Edits to a minibinder against a barstar domain protein

The target was a barstar (barnase inhibitor) domain-containing protein from Veillonella.

Target sequence: MNYINKLTYVSYDGFMEMDNLRNNYDSVLELDCKDITTEDKFWFYFGLYFNFPTRVDNWAAFSDWMRDLAFWDRNKSILIIFKNIDELFCRNLTLQSLAMSVFWEEVLPYWENEVIKVTSGSMQPRQFDVYCVMSQYDDF

Starting binder: MTAEELIEEGRELAELGNPAGIIALLRYERREVNLSEEEIEEVAEELAEIAARIPEQQEEKRGKPKYVFEIIGEEEFKAMVKKILR

A model of the two together, with the target as the first chain:
């Protein structure tokens, strides 16, 4: 299978029109970024969902586990939905950007094609998409 | 903050690959800016154009065959900026 893994920023209204998005994936992790006020919470929620065997306390370790997924399903396609992405980390915009760059620059390309070379074919590529949903506008 | 300062801070967020951050920046700063309709139009046009280039810039960072980094359309982004600043 030849995958193209994508990261997408979408408006709230645009997202609400994507009725069948979730149906295209075996696994969907949906997070409300209003609830993710710190990096530790971010790493914790992912560790809980993806069954990380150790506590994660830095972005390098987070990326390592997200590119391993050894204690999770080997073949499932993955969708991550970040609702209210603009609220992530109490609206720390630089930290938001860093977190998304880990997916864009490291995790998504790994599972798209690098995994075959790195594991000498013992692991296969998988569809892995990230959707970042902007908050709904308030009337002002 | 001035229209030019908003555009420059938005450009910095775009260089980080964060179009949602641009929208959030404007929401934080709207109370402290007093822009004319002409300035609002200019900021909206410039930031939408800046945001529209993010996919190409981010795709270059991966150094691999075609990948997809997508954002909302330029016109929708421009409308969002104007709504926030008005």
């Amino acid at each position: 299978m030849n995958y193209i893994n994508k990261l997408t920023y979408v408006s709230y209204d645009g997202f609400m029109e994507m009725d069948n998005l979730r149906n295209n994936y075996d696994s969907v992790l949906e997070l409300d970024c209003k609830d993710i006020t710190t990096e530790d919470k971010f790493w914790f929620y992912f560790g809980l969902y993806f069954n990380f065997p150790t506590r994660v306390d830095n972005w390098a370790a987070f990326s390592d586990w997200m590119r391993d997924l050894a204690f999770w399903d080997r073949n499932k396609s993955i969708l991550i939905i970040f609702k209210n992405i603009d609220e992530l980390f109490c609206r720390n915009l630089t930290l938001q950007s860093l977190a998304m760059s880990v997916f864009w620059e490291e995790v998504l390309p790994y599972w798209e094609n690098e995994v075959i070379k790195v594991t000498s074919g013992s692991m296969q590529p998988r569809q892995f998409d990230v959707y970042c949903v902007m908050s709904q506008y308030d009337d002002f | 903050m001035t229209a030019e300062e908003l555009i420059e801070e938005g450009r910095e967020l775009a260089e980080l690959g964060n179009p949602a951050g641009i929208i959030a920046l404007l929401r934080y700063e709207r109370r402290e800016v007093n822009l004319s309709e002409e300035e609002i139009e200019e900021v909206a046009e410039e930031l939408a154009e800046i945001a529209a280039r993010i996919p190409e810039q981010q795709e270059e960072k991966r150094g691999k065959p075609k990948y997809v980094f997508e954002i909302i359309g330029e016109e929708e982004f421009k409308a969002m900026v104007k709504k926030i600043l008005r």

All structures and binding outcomes described here were computed, and none was measured.

Step 1 changed the binder's A to R at position 20, in helix 2, and K to E at position 61, in helix 3. A20 had rested against target Y9 and M134, and K61 had formed a salt bridge with target E105. Much weaker binding was computed for the pair, and the variant could not be placed reliably. Arginine may have been too large for the alanine's niche, or glutamate may have repelled E105.

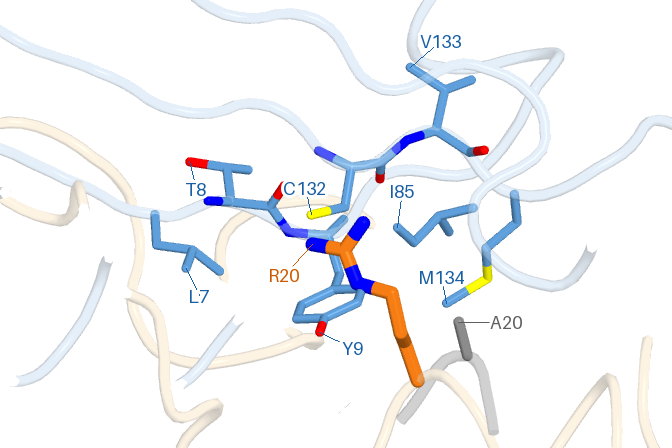
A20R near target Y9, I85 and M134, with the variant laid onto the earlier pose, the old side chain gray, the new one orange and target residues blue. In every panel, a dashed line is a polar contact in that particular model; the text goes by what most predictions agree on, which may be fewer bonds.

Step 2 returned to the starting design and made two loop edits, N to P at position 18 and F to N at position 69. N18 had hydrogen-bonded to target S97 and the backbone of L93, while F69 had lain against target L7, Y9 and W104. Edited this way, the binder was predicted to bind far less strongly. No dependable pose emerged. Proline cannot replace asparagine's hydrogen bonds, and asparagine poorly covers a hydrophobic patch, so either edit could have been responsible.

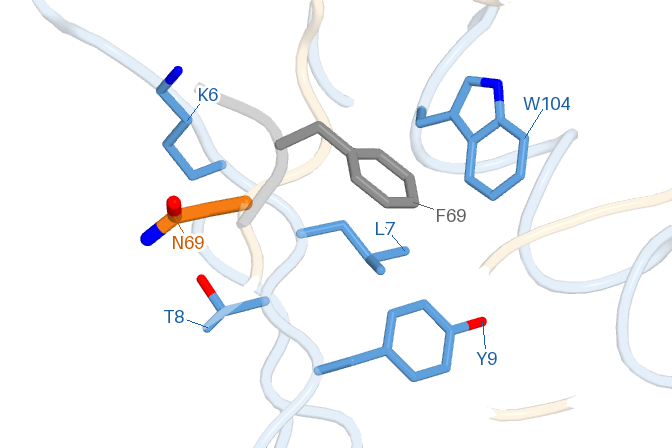
F69N beside target L7, Y9 and W104.

Step 3 changed Q to E at position 58, in helix 3, and M to P at position 80, in helix 4. Q58 had touched target W104 and made a backbone hydrogen bond to it, and M80 had contacted target Y137. Owing to these edits, the modelled complex weakened greatly. Both new residues still reached the same partners, but that hydrogen bond and the binder's K61 salt bridge disappeared. Proline may also have distorted helix 4.

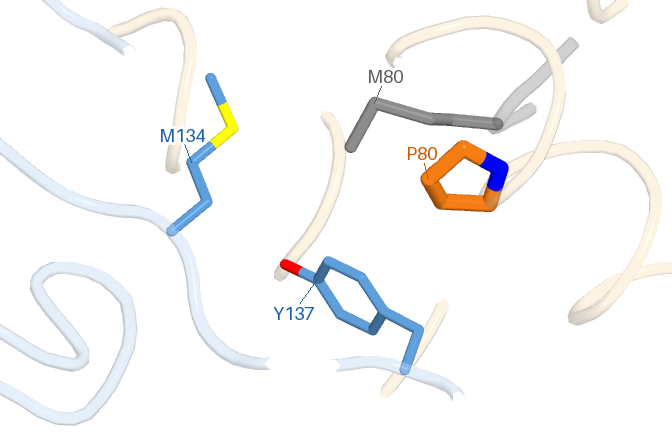
M80P beside target M134 and Y137.

Step 4 changed N to V at position 18 and R to K at position 62, in helix 3. N18 had bonded to target L93 and S97, and R62 had lain across target W104 and P109 while pairing with E112. The variant's predicted engagement with the target faded sharply, and its position was uncertain. Valine has no polar side chain, and lysine keeps arginine's charge without its flat, far-reaching tip. Their effects could not be separated.

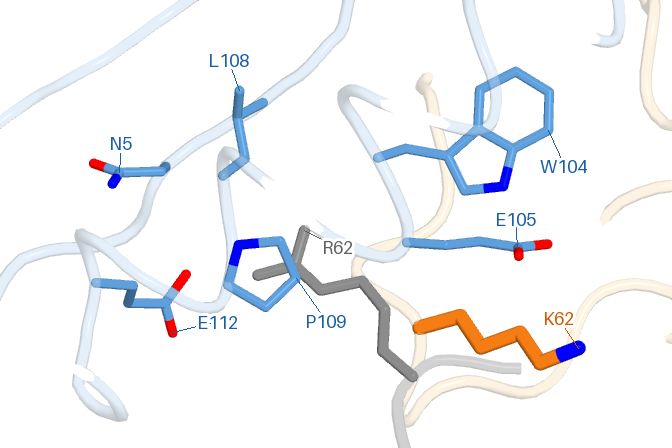
R62K near target W104, P109 and E112.

Step 5 changed Q to F at position 58, the contact with target W104, and K to E at loop position 66, which had only grazed target I4 and E112. The computed result was much weaker binding. Both new residues touched W104, but the hydrogen bond from position 58 was gone, as was K61's bridge to target E105. An added negative charge near this acidic region may have contributed.

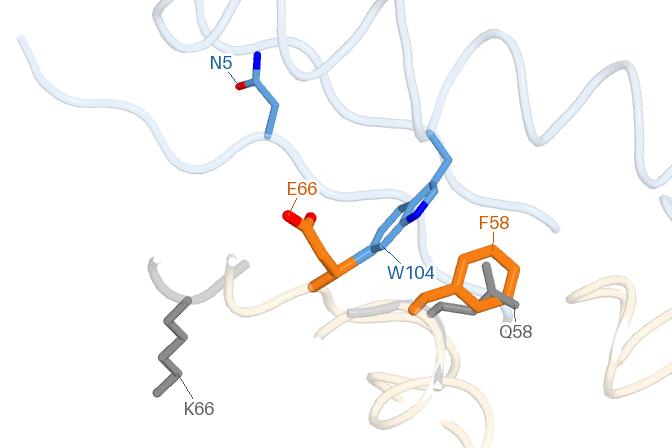
Q58F and K66E near target N5 and W104, with the old binder laid onto the new pose.

Step 6 changed only N to E at position 18, the hydrogen-bond partner of target L93 and S97. With this edit, the binder was expected to bind far less strongly, and no trustworthy pose was found. Charged glutamate is longer than asparagine and cannot donate a hydrogen bond, which suggested that this site suited a compact, neutral amide.

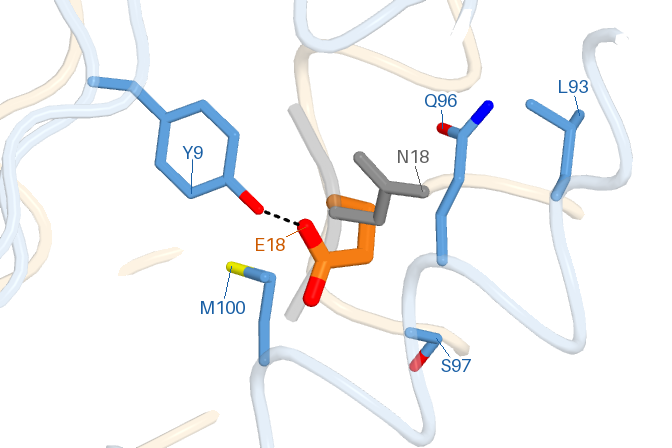
N18E near target L93, Q96 and S97.

Step 7 changed R to F at position 62, which had contacted target W104, P109 and E112. As a result, the predicted complex weakened greatly. F62 only brushed target E105, and the neighbouring binder residues E59 and K61 lost their contacts. A rigid ring apparently could not substitute for a flexible side chain combining nonpolar contact with a salt bridge.

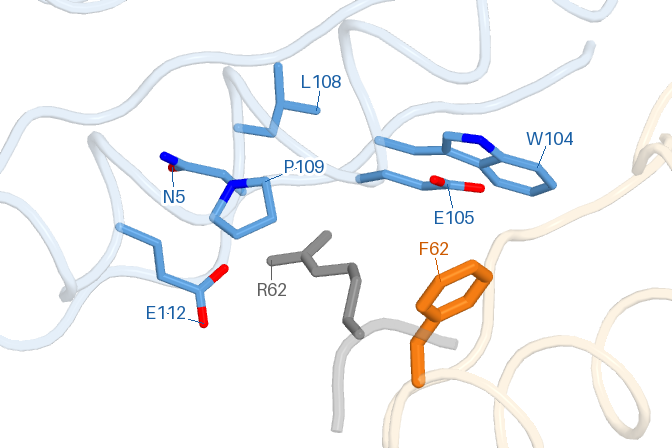
R62F near target W104, E105, P109 and E112.

Step 8 changed A to Q at position 51, a helix 3 site with no lasting target contact. The variant's predicted engagement intensified, and it replaced the starting design as the current lead. Q51 also stayed clear of the target. Elsewhere, binder A20 gained contact with target I85 and binder A24 with target D86, while N18 lost its bond to the L93 backbone. Helix 2 may have settled differently, but the contacts did not explain how the edit helped.

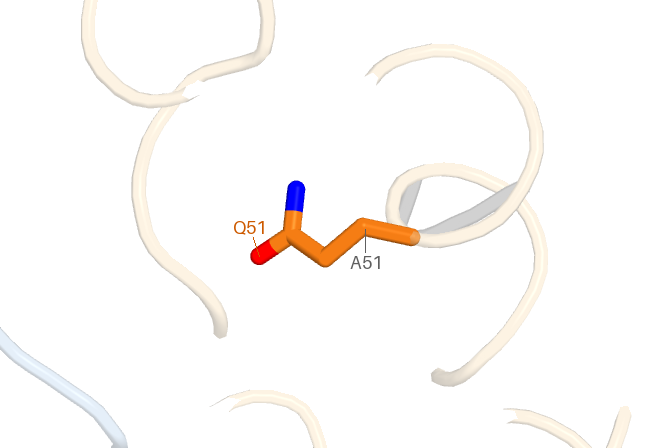
A51Q, with no target residue close enough to be drawn.

Step 9, built on that lead, changed Y to H at position 28, in helix 2, and I to L at loop position 72. Y28 had touched and hydrogen-bonded to target R91, and I72 had lain against target V10, S11 and M134. Binding was computed to be essentially unaltered, so the current lead stayed. H28 lost touch with the target, while L72 kept the old contacts and added Y9. The R91 contact seemed dispensable, although the two edits could have offset each other.

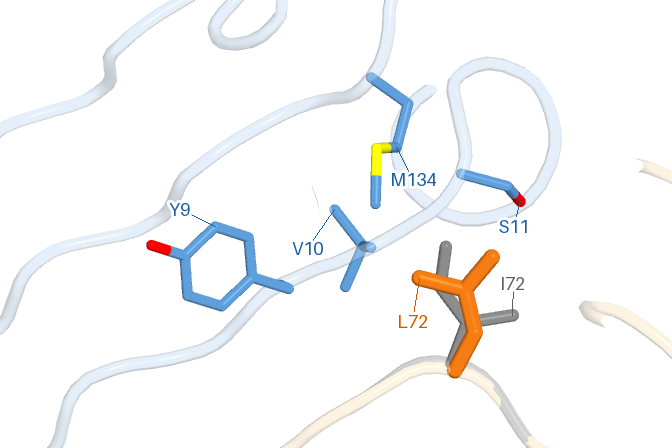
I72L beside target Y9, V10, S11 and M134.

Step 10 made two loop edits, K to R at position 64 and V to E at position 68. K64 had scarcely reached target N113. V68 had touched target I4 and K6 and paired its backbone with that of L7. So edited, the binder was predicted to bind more strongly, and it became the current lead, with Q51 retained. R64 lay against target W104 and P109, bonded to the backbones of N5 and W104, and formed a salt bridge with E112. E68 kept the L7 pairing and touched I4 and W104, though it sat near the like charge of E112. Binder R62 gained a bridge to target E105. The network around R64 offered a plausible explanation, but neither edit was made alone.

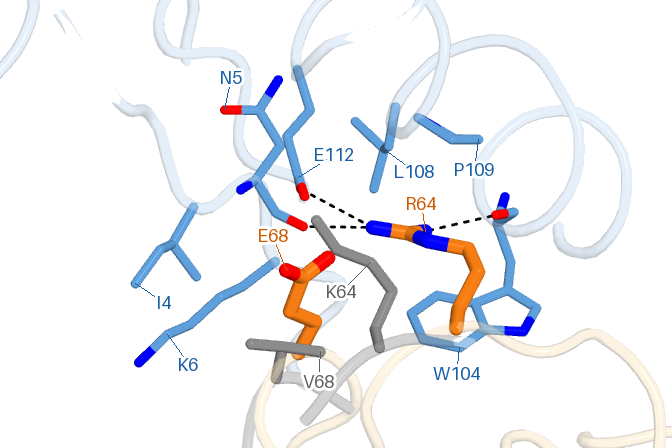
K64R and V68E among target I4, N5, W104, P109 and E112.

Step 11 changed N to S at position 18, which in the current lead touched target S97 and hydrogen-bonded to it and Q96. Owing to this edit, the modelled complex weakened. S18 only skimmed those residues. Serine was probably too short to make the amide's bonds, so polarity alone did not appear sufficient here.

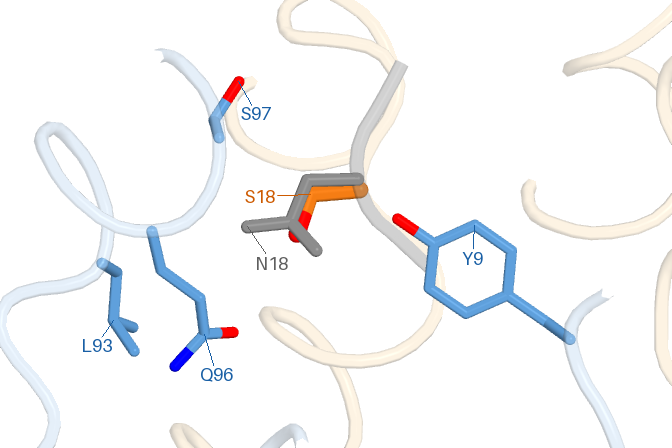
N18S near target Q96 and S97.

Step 12 changed L to N at position 13, in helix 1, and R to P at position 64. L13 had rested on target L93, and R64 had linked target N5, W104, P109 and E112. Predicted engagement faded sharply for this variant. N13 hardly reached L93, P64 had no stable contact, and binder R62 lost its bridge to target E105. Both a hydrophobic contact and the arginine network had gone, and either loss could have mattered.

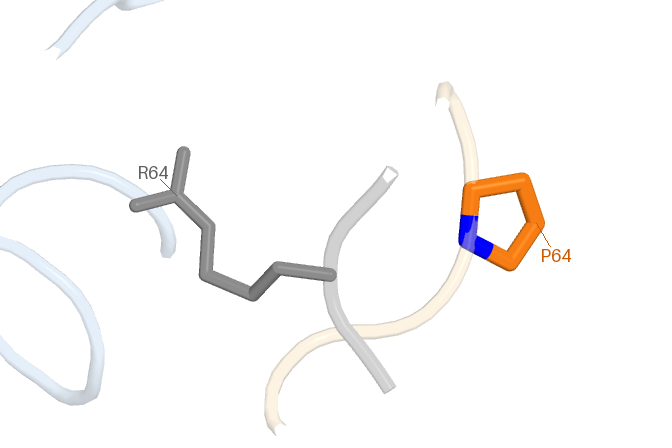
R64P, with the old binder laid onto the new pose and no target residue close enough to be drawn.

Step 13 changed E to A at position 68, which had touched target I4 and W104, paired with the L7 backbone and sat near E112. The computation gave about the same binding, and the current lead was kept. A68 preserved the L7 pairing and W104 contact, losing both the I4 contact and the charge conflict. The backbone probably mattered more here than the side chain.

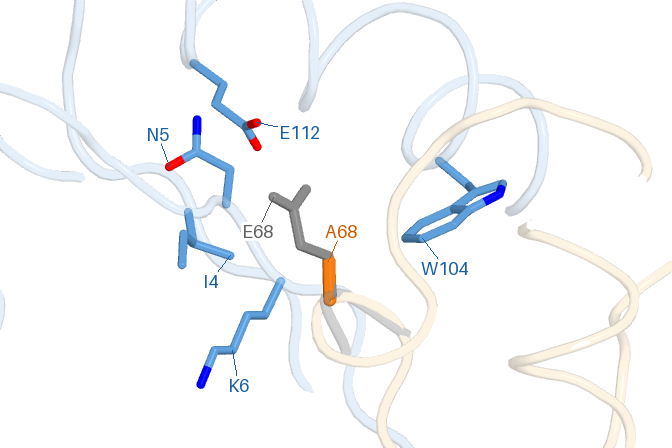
E68A near target I4, W104 and E112.

Step 14 changed I to A at position 23, in helix 2, where isoleucine had lain against target D86 and M134. Thus edited, the binder was expected to bind less strongly. A23 touched target Y137 instead, and binder N18 lost its bond to target Q96. The isoleucine's bulk likely filled space that helped seat the helix.

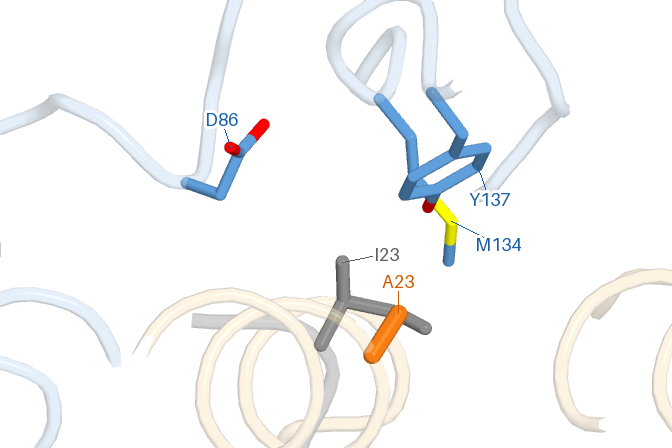
I23A near target D86, M134 and Y137.

Step 15 changed Q to N at position 58, which had touched and hydrogen-bonded to target W104. With that shortening, the predicted complex weakened greatly. N58 kept the contact but not the hydrogen bond. Glutamate and phenylalanine had also lacked a bond to W104, suggesting that both glutamine's length and its amide mattered.

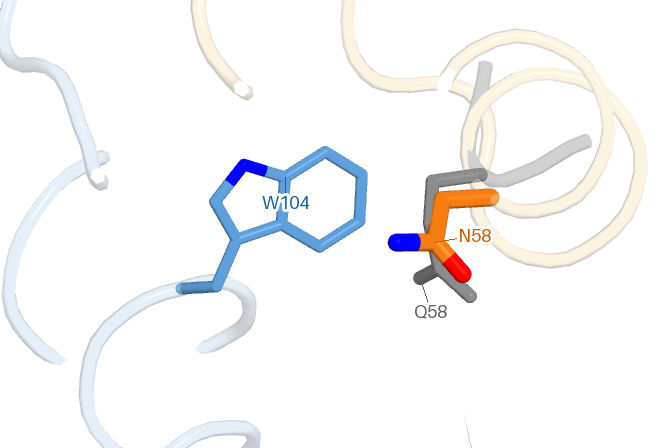
Q58N beside target W104.

Step 16 changed R to V at position 64 and I to Y at position 72. R64 had held its network around target W104 and E112, and I72 had paired with the backbone of target Y9 while touching V10, S11 and M134. The variant's modelled engagement faded. V64 made no lasting contact, and Y72 touched Y9, V10 and S11 but lost the backbone pairing and M134. Valine may have been too short or tyrosine too bulky.

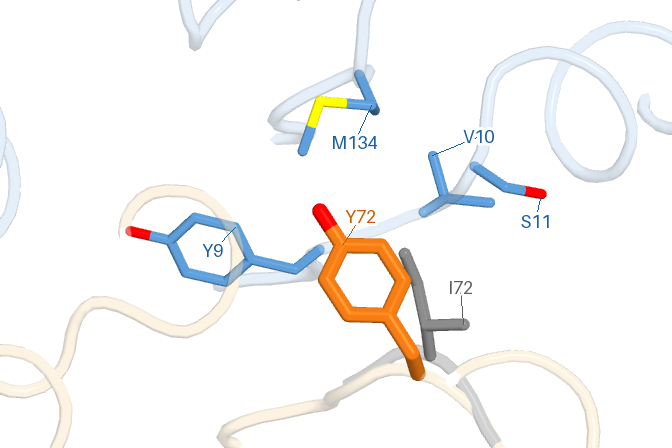
I72Y beside target Y9, V10, S11 and M134.

Step 17 changed E to N at position 68, again the residue next to target I4, L7, W104 and E112. Roughly unaltered binding was computed, leaving the current lead in place. N68 kept the L7 pairing and added hydrogen bonds to E112 and the N5 backbone. These brought no clear predicted gain, consistent with a position tolerant of different side chains.

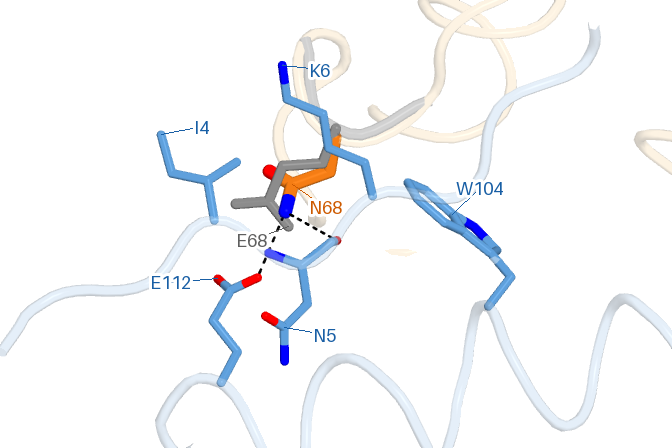
E68N near target N5, W104 and E112.

Step 18 changed L to A at position 13 and K to R at position 83, in helix 4. They had contacted target L93 and Y137, respectively. With both edits, the binder was predicted to bind less strongly. R83 kept Y137 and added a salt bridge to target D138, but A13 only grazed L93, and binder L16 lost contact with target S97. Loosening of helix 1 may have outweighed the new bridge, though the edits were not separated.

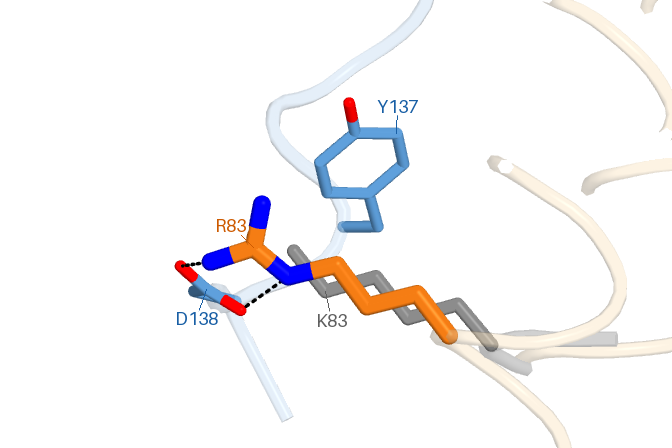
K83R beside target Y137 and D138.

The best design was the lead from step 10, carrying Q51, R64 and E68. It was predicted to bind far better than the starting design, with a confidently modelled interface.

Final binder: MTAEELIEEGRELAELGNPAGIIALLRYERREVNLSEEEIEEVAEELAEIQARIPEQQEEKRGRPKYEFEIIGEEEFKAMVKKILR

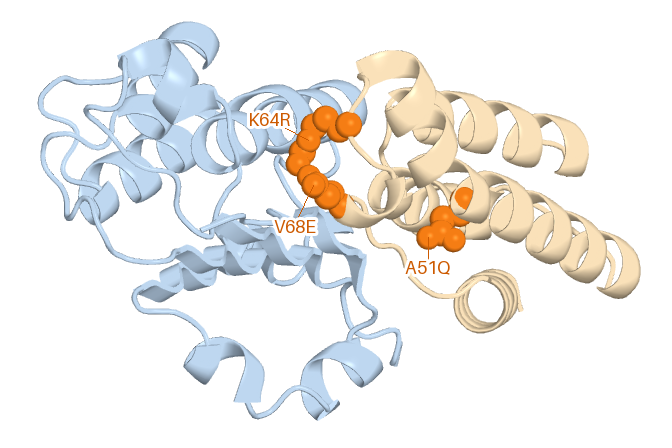
The whole final complex, with the target pale blue, the binder pale orange and side chains that differ from the start as orange spheres.

The predictions favored a binder whose residues 68 to 72 paired their backbone with the target strand at L7 and Y9, with F69 covering the adjacent hydrophobic patch. Position 68 accepted glutamate, alanine or asparagine, and position 72 appeared to suit isoleucine or leucine. Around target W104, they favored glutamine at 58 and arginines at 62 and 64, which combined nonpolar contact with salt bridges to E105 and E112. Elsewhere they favored asparagine at 18 for target Q96 and S97, and isoleucine at 23 for D86 and M134. Paired edits gave more tentative support to leucine at 13 against target L93 and a small residue at 20. Glutamine at 51 helped without touching the target. The predictions argued against replacing N18, Q58 or R62, shrinking I23 and, less certainly, removing R64 or introducing prolines at the interface.